Student: The target is the TATA-box-binding protein-like protein of Dinothrombium tinctorium: MVLHGKLPFQLDPFNVKEMKPDQIQYEPELFPGIKYFVKDTKICVTIISNGKFFISGVTSKNDATEIIYSFYLELSMVDHF

The starting minibinder is: SHVARRIRRKARNAKTENDILDALLAVGFNAERLGFKAKDVLEWFSNADRKLLLRTVKVLLKDKDLFSPVARKLFKEMKRILQQ

Modelled complex:
Amino acid sequence: MVLHGKLPFQLDPFNVKEMKPDQIQYEPELFPGIKYFVKDTKICVTIISNGKFFISGVTSKNDATEIIYSFYLELSMVDHF
Amino acid sequence: SHVARRIRRKARNAKTENDILDALLAVGFNAERLGFKAKDVLEWFSNADRKLLLRTVKVLLKDKDLFSPVARKLFKEMKRILQQ
Repeated sequence: MVLHGKLPFQLDPFNVKEMKPDQIQYEPELFPGIKYFVKDTKICVTIISNGKFFISGVTSKNDATEIIYSFYLELSMVDHF
Repeated sequence: SHVARRIRRKARNAKTENDILDALLAVGFNAERLGFKAKDVLEWFSNADRKLLLRTVKVLLKDKDLFSPVARKLFKEMKRILQQ
């Protein structure tokens, strides 16, 4: 299933890429955001620089909520505007 | 163009929910600039499950502000064709 939402802040994709370089895909020519591949799962979090996000590859809403909350905490430690 | 070729390749190779979403986002953010048409885009997704593609297009249409009016019109036309 695909879920969507919005973070309360905007992202700098370059700084987020440096946090997890082997789990983050950054293709700015294609869209203004990143794809975060959750290790050892089929789950991907796609985040647009305006803070809108999608979670795809999930089978449970509870798992999606836990993943985005965990990733949100890590993102809050990165500079953002 | 180089960007258009990359997007077409992403769509042709897209089978999983993750890859379908990735390719559709690339289509949406480039539709106006590159002049994409719904019939052509749907042909690029020839290897994708039709129900999964339709469901993902519907998710993208729920957001009123993410895409330009041109991109939204493209996704609405894709939805219409997929529902036939």

Tutor: Every structure and binding outcome here is predicted by computation rather than measured.

Student: Do E to H at position 17 and F to Y at position 29 make this a weaker binder?

Tutor: Not weaker, just about equivalent in the prediction, so the parent sequence stays. On binder helix 2, H17 still touches target M1 and V2 but loses E17's backbone hydrogen bonds and S56 contact. Y29 keeps target F31 and P32 but leaves I48.

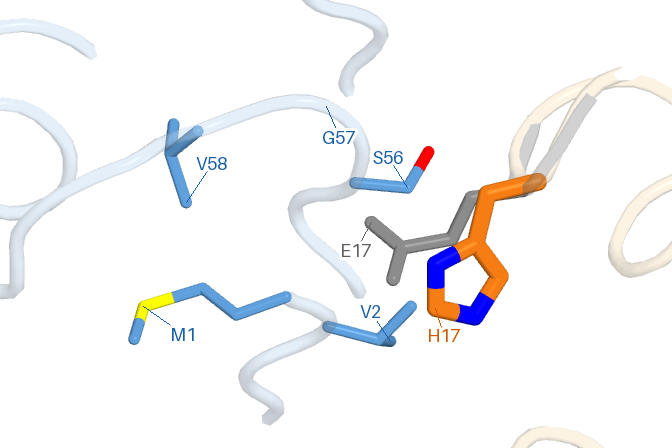
E to H at position 17 near target M1, V2 and G57, with the old side chain gray, the new orange and target residues blue. Throughout, dashed lines are the polar contacts of just the one model drawn; the text counts only contacts that most of the models share.

Student: Would N to I at position 18 and A to F at position 26 tighten or loosen the grip?

Tutor: Loosen it greatly, by prediction, with no reliable placement of the binder. Binder N18 had hydrogen-bonded to target S56 and the K42 and G57 backbones, which isoleucine's side chain cannot do. Phenylalanine may also crowd target L30, which A26 only grazed.

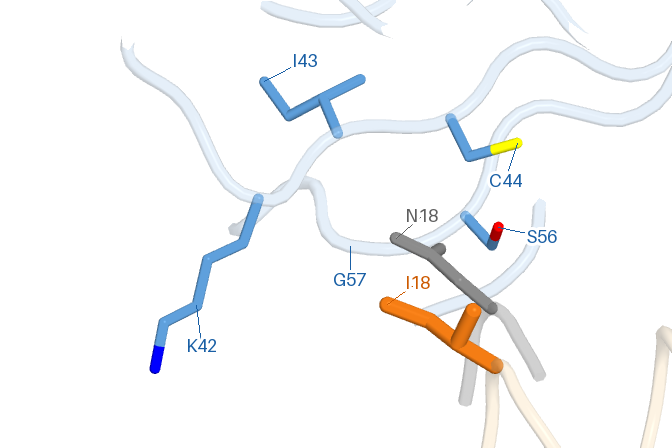
N to I at position 18, with target K42, S56 and G57.

Student: True or false: K to S at position 10 with N to L at position 18 changes binding very little.

Tutor: False; predicted binding deteriorates. On binder helix 1, S10 gives up lysine's salt bridge to target E27 and contact with L30. Binder L18 touches target C44 but makes no hydrogen bonds, again suggesting this site prefers a polar group.

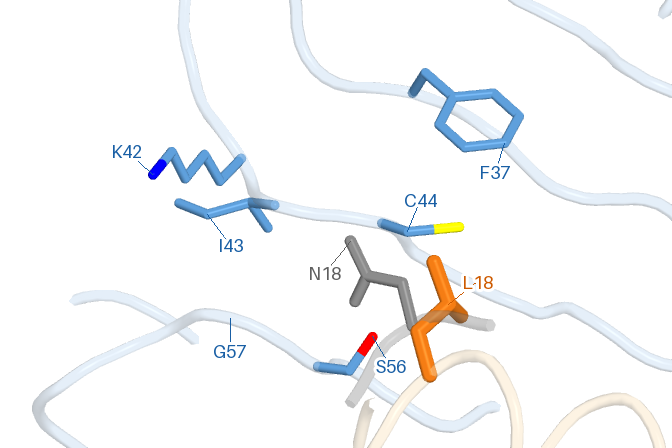
N to L at position 18, with target K42, C44 and S56.

Student: Do L to R at position 21 and D to N at position 22 weaken binding?

Tutor: Yes, the prediction is far weaker, and the binder's position becomes uncertain. Binder L21 lay against target F54, and D22 formed a salt bridge with target K35. Putting a charge on a hydrophobic surface may be costly, as may neutralizing the aspartate.

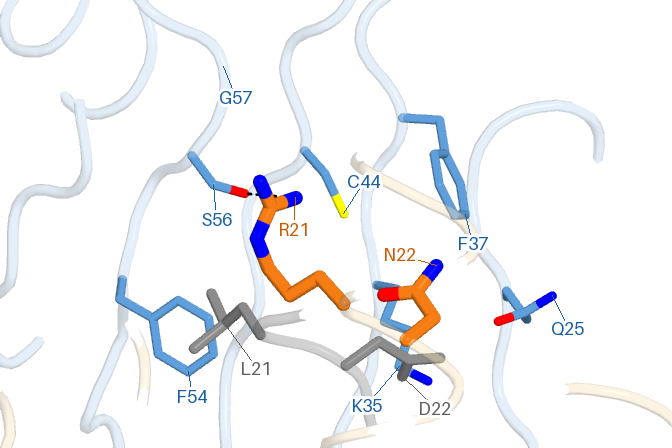
L to R at position 21 and D to N at position 22, with target K35 and F54.

Student: Would E to L at position 17 and D to Y at position 65 tighten or loosen the grip?

Tutor: Loosen it considerably, in the model. Binder L17 keeps target M1, V2 and S56 close but loses the backbone hydrogen bonds. Y65, in a binder loop, leaves target K52, which aspartate only brushed. Histidine at 17 lost those bonds without penalty, so they hardly explain the drop.

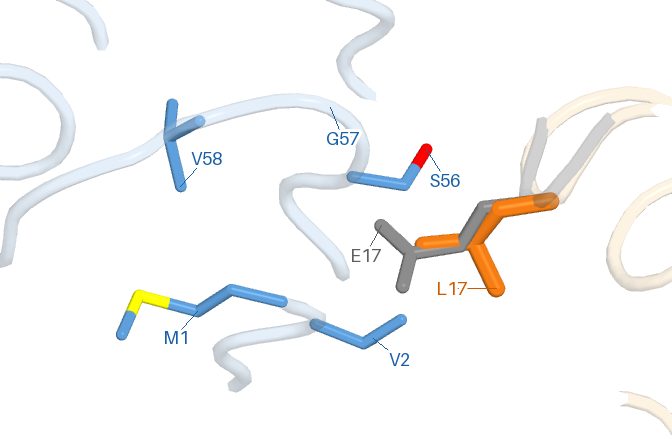
E to L at position 17, with target M1, V2 and S56.

Student: True or false: K to R at position 62 with D to L at position 65 changes binding very little.

Tutor: True, as predicted, and the parent sequence stands. On binder helix 4, R62 rests against target H4 as lysine did, keeping a long, positive side chain there. Binder L65 still only skims target K52.

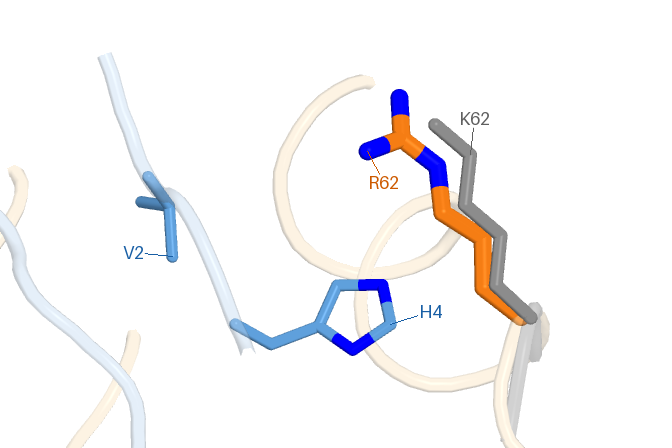
K to R at position 62, with target V2 and H4.

Student: Might E to R at position 17 and L to R at position 21 make a weaker binder?

Tutor: Yes, a much weaker one is predicted, with no trustworthy bound arrangement. The mutations reverse the charge beside target M1 and replace the leucine on target F54. Both candidates with binder R21 fare badly, which casts suspicion on it, though neither isolates it.

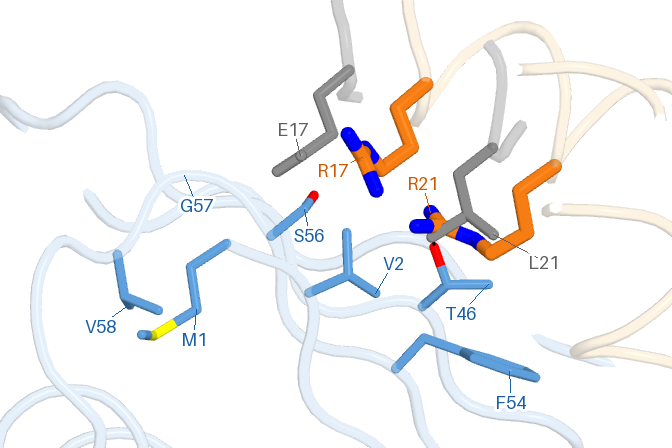
E to R at position 17 and L to R at position 21, with target M1, F54 and G57.

Student: Would R to M at position 33 and L to K at position 60 tighten or loosen the grip?

Tutor: Neither, the prediction suggests, so neither is kept. Binder R33 only grazed target E29, and methionine finds no lasting partner. Binder K60 trades leucine's contact with target F54 for H4, perhaps tolerable because binder L25 now reaches F54.

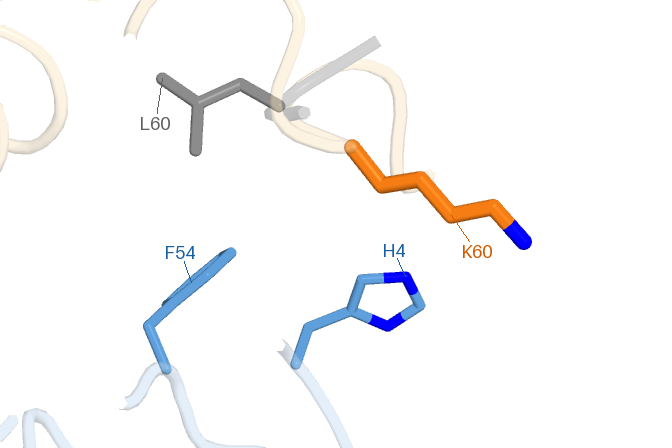
L to K at position 60, with target H4 and F54.

Student: True or false: A to L at position 26 with D to E at position 65 changes binding very little.

Tutor: False; modelled binding deteriorates sharply. Binder L26 settles against target L30 and F31, but binder K10 loses both E27 and L30 on the target. The larger residue may push helix 1 aside. Binder E65 remains marginal beside target K52.

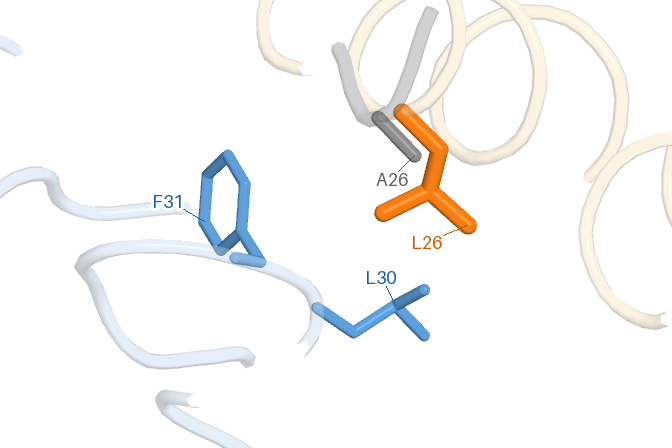
A to L at position 26, with target L30 and F31.

Student: Is binding weaker with L to F at position 21 and D to E at position 65?

Tutor: Yes, far weaker by prediction. Binder F21 keeps target F54 and adds V2, while E65 has no stable contact. Binder E17 slips from target S56, and N18 from C44, so the ring may disturb its neighbors. Still, E65 appears in both of these poor candidates and could contribute.

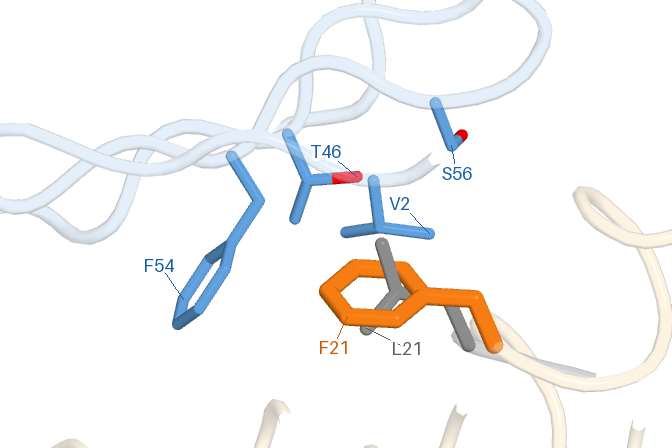
L to F at position 21, with target V2 and F54.

Student: Would V to Y at position 59 and K to H at position 62 tighten or loosen the grip?

Tutor: Loosen it markedly, in the prediction. Binder Y59 keeps valine's contacts with target V2 and F54 and adds hydrogen bonds to L3 and H4. Yet binder H62 loses target H4, and binder L66 leaves target I48. Tyrosine's extra contacts may come at the expense of overall fit.

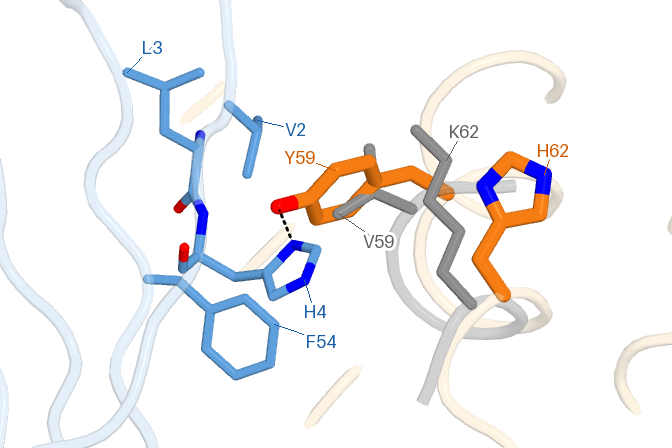
V to Y at position 59 and K to H at position 62, with target L3, H4 and F54.

Student: True or false: K to L at position 10 with D to Q at position 22 changes binding very little.

Tutor: True in the model, so the parent sequence remains. Binder L10 loses the salt bridge to target E27. Binder Q22 loses the one to target K35, but hydrogen-bonds to T46 and no longer holds a negative charge near E27. These effects may cancel, or the bridges may matter little.

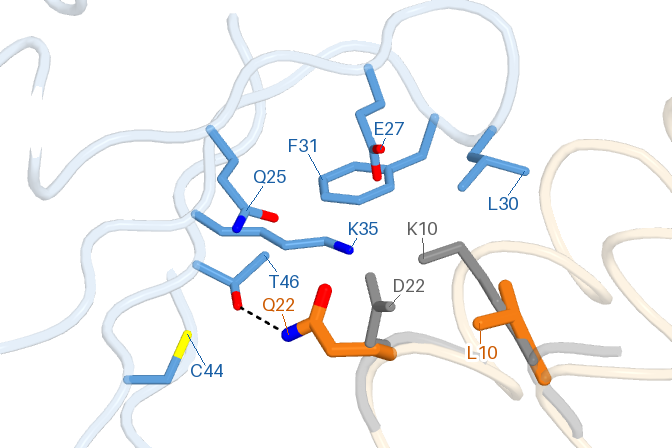
K to L at position 10 and D to Q at position 22, with target E27, K35 and T46.

Student: Do R to H at position 6 and A to L at position 26 weaken the binder?

Tutor: Yes, its predicted binding is much weaker. Binder H6 keeps target L30 but loses arginine's salt bridges to E27 and E29. Binder L26 touches target L30, and binder K10 again disengages. Helix 1 thus loses its charge pairing, plausibly through both a shorter side chain and crowding.

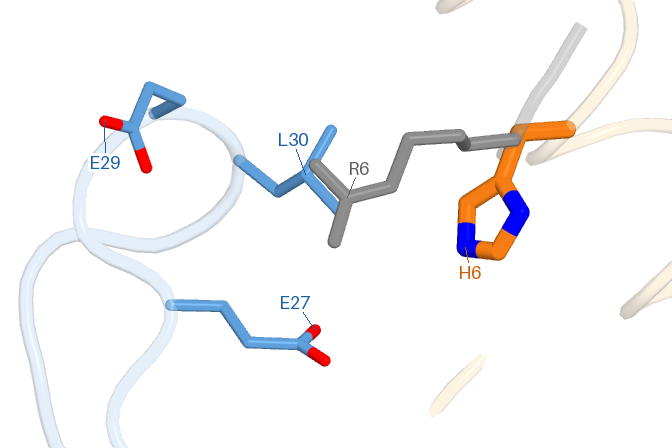
R to H at position 6, with target E27, E29 and L30.

Student: Would A to S at position 26 and K to E at position 62 tighten or loosen the grip?

Tutor: Tighten it, by prediction, and this candidate becomes the parent sequence. Binder S26 stays small, brushing target L30 and F31. Binder E62 hydrogen-bonds to target H4, which lysine merely leaned on. A carboxylate suits histidine, though the gain belongs to the pair of mutations.

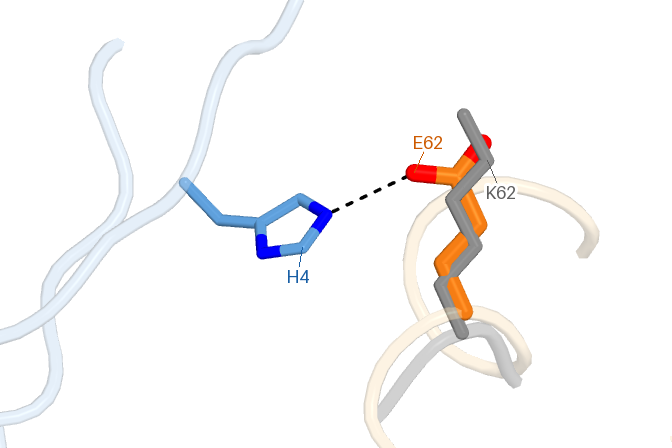
K to E at position 62, with target H4.

Student: True or false: L to Y at position 25 with V to T at position 59 changes binding very little.

Tutor: False; computed binding deteriorates badly. Binder Y25 keeps target T46 and F54 and adds F31, while T59 keeps target V2 but loses F54. Both bring hydroxyl groups to a largely hydrophobic surface, which may be the cost.

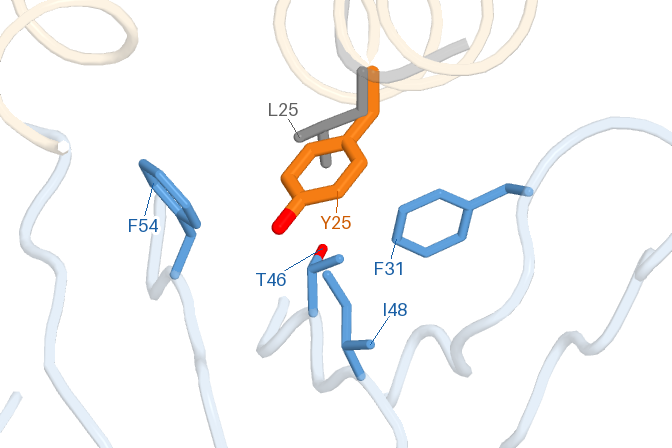
L to Y at position 25, with target F31, T46 and F54.

Student: Do F to W at position 29 and D to W at position 65 make a weaker binder?

Tutor: Not weaker; stronger, in fact, as modelled, and both mutations enter the parent sequence. Binder W29 keeps target F31 and P32 but leaves I48, and W65 has no persistent contact. Binder L25 and L66 now reach target F31, and S26 meets L30, so the interface may nest better, though the cause is unclear.

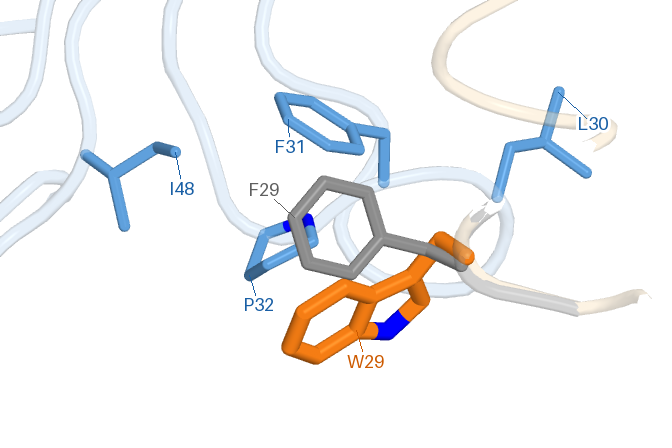
F to W at position 29, with target F31, P32 and I48.

Student: Would S to V at position 26 and V to F at position 59 tighten or loosen the grip?

Tutor: Loosen it, according to the prediction. Binder V26 touches target L30 as serine did, and F59 spreads beyond target V2 to L3, H4 and F54. However, binder K10 loses target L30, and binder L21 loses target F54. Added bulk again seems to displace existing contacts.

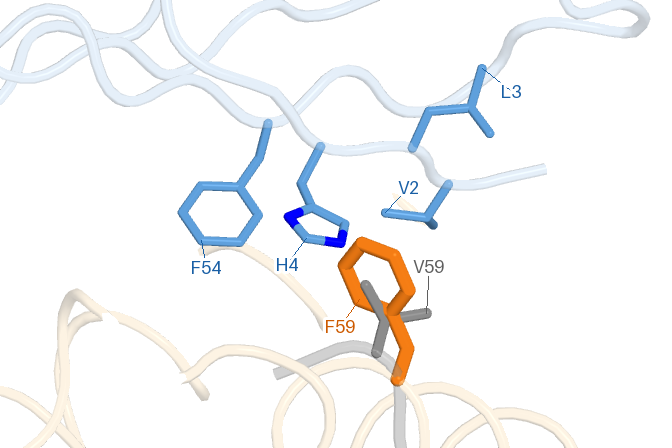
V to F at position 59, with target V2, H4 and F54.

Student: Which design is best overall?

Tutor: The one carrying S26, W29, E62 and W65, predicted to bind far better than the start, with a confidently modelled interface: SHVARRIRRKARNAKTENDILDALLSVGWNAERLGFKAKDVLEWFSNADRKLLLRTVKVLLEDKWLFSPVARKLFKEMKRILQQ

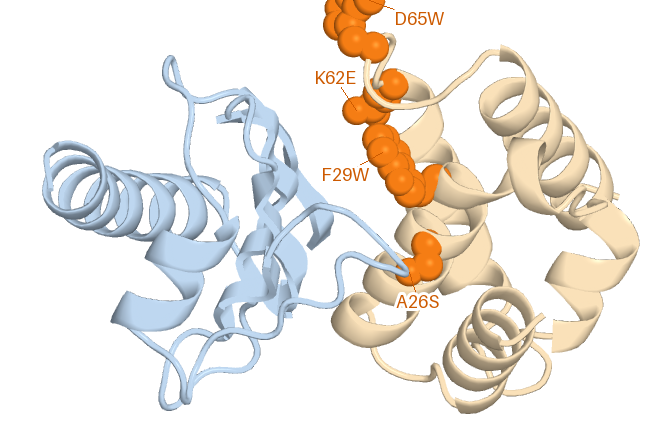
The final complex, with the target pale blue, the binder pale orange and the changed side chains as orange spheres.

Student: What does this target want from a binder?

Tutor: The predictions favor hydrophobic cover for target V2, F31, I48 and F54, supplied by binder L21, L25, V59 and L66, with an aromatic residue at 29 against target F31 and P32. Around that, they favor binder N18 hydrogen-bonding to target S56 and the K42 backbone, R6 facing target E27 and E29, and E62 meeting target H4. Binder position 26 does best small, while 10, 22, 33 and 60 accept some substitutions.

Since the mutations come in pairs, individual blame is tentative. Still, the predictions disfavor hydrophobic residues at binder position 18, arginine or phenylalanine at 21, tyrosine at 25, and extra bulk at 26 or 59, even when the larger side chain touches more of the target.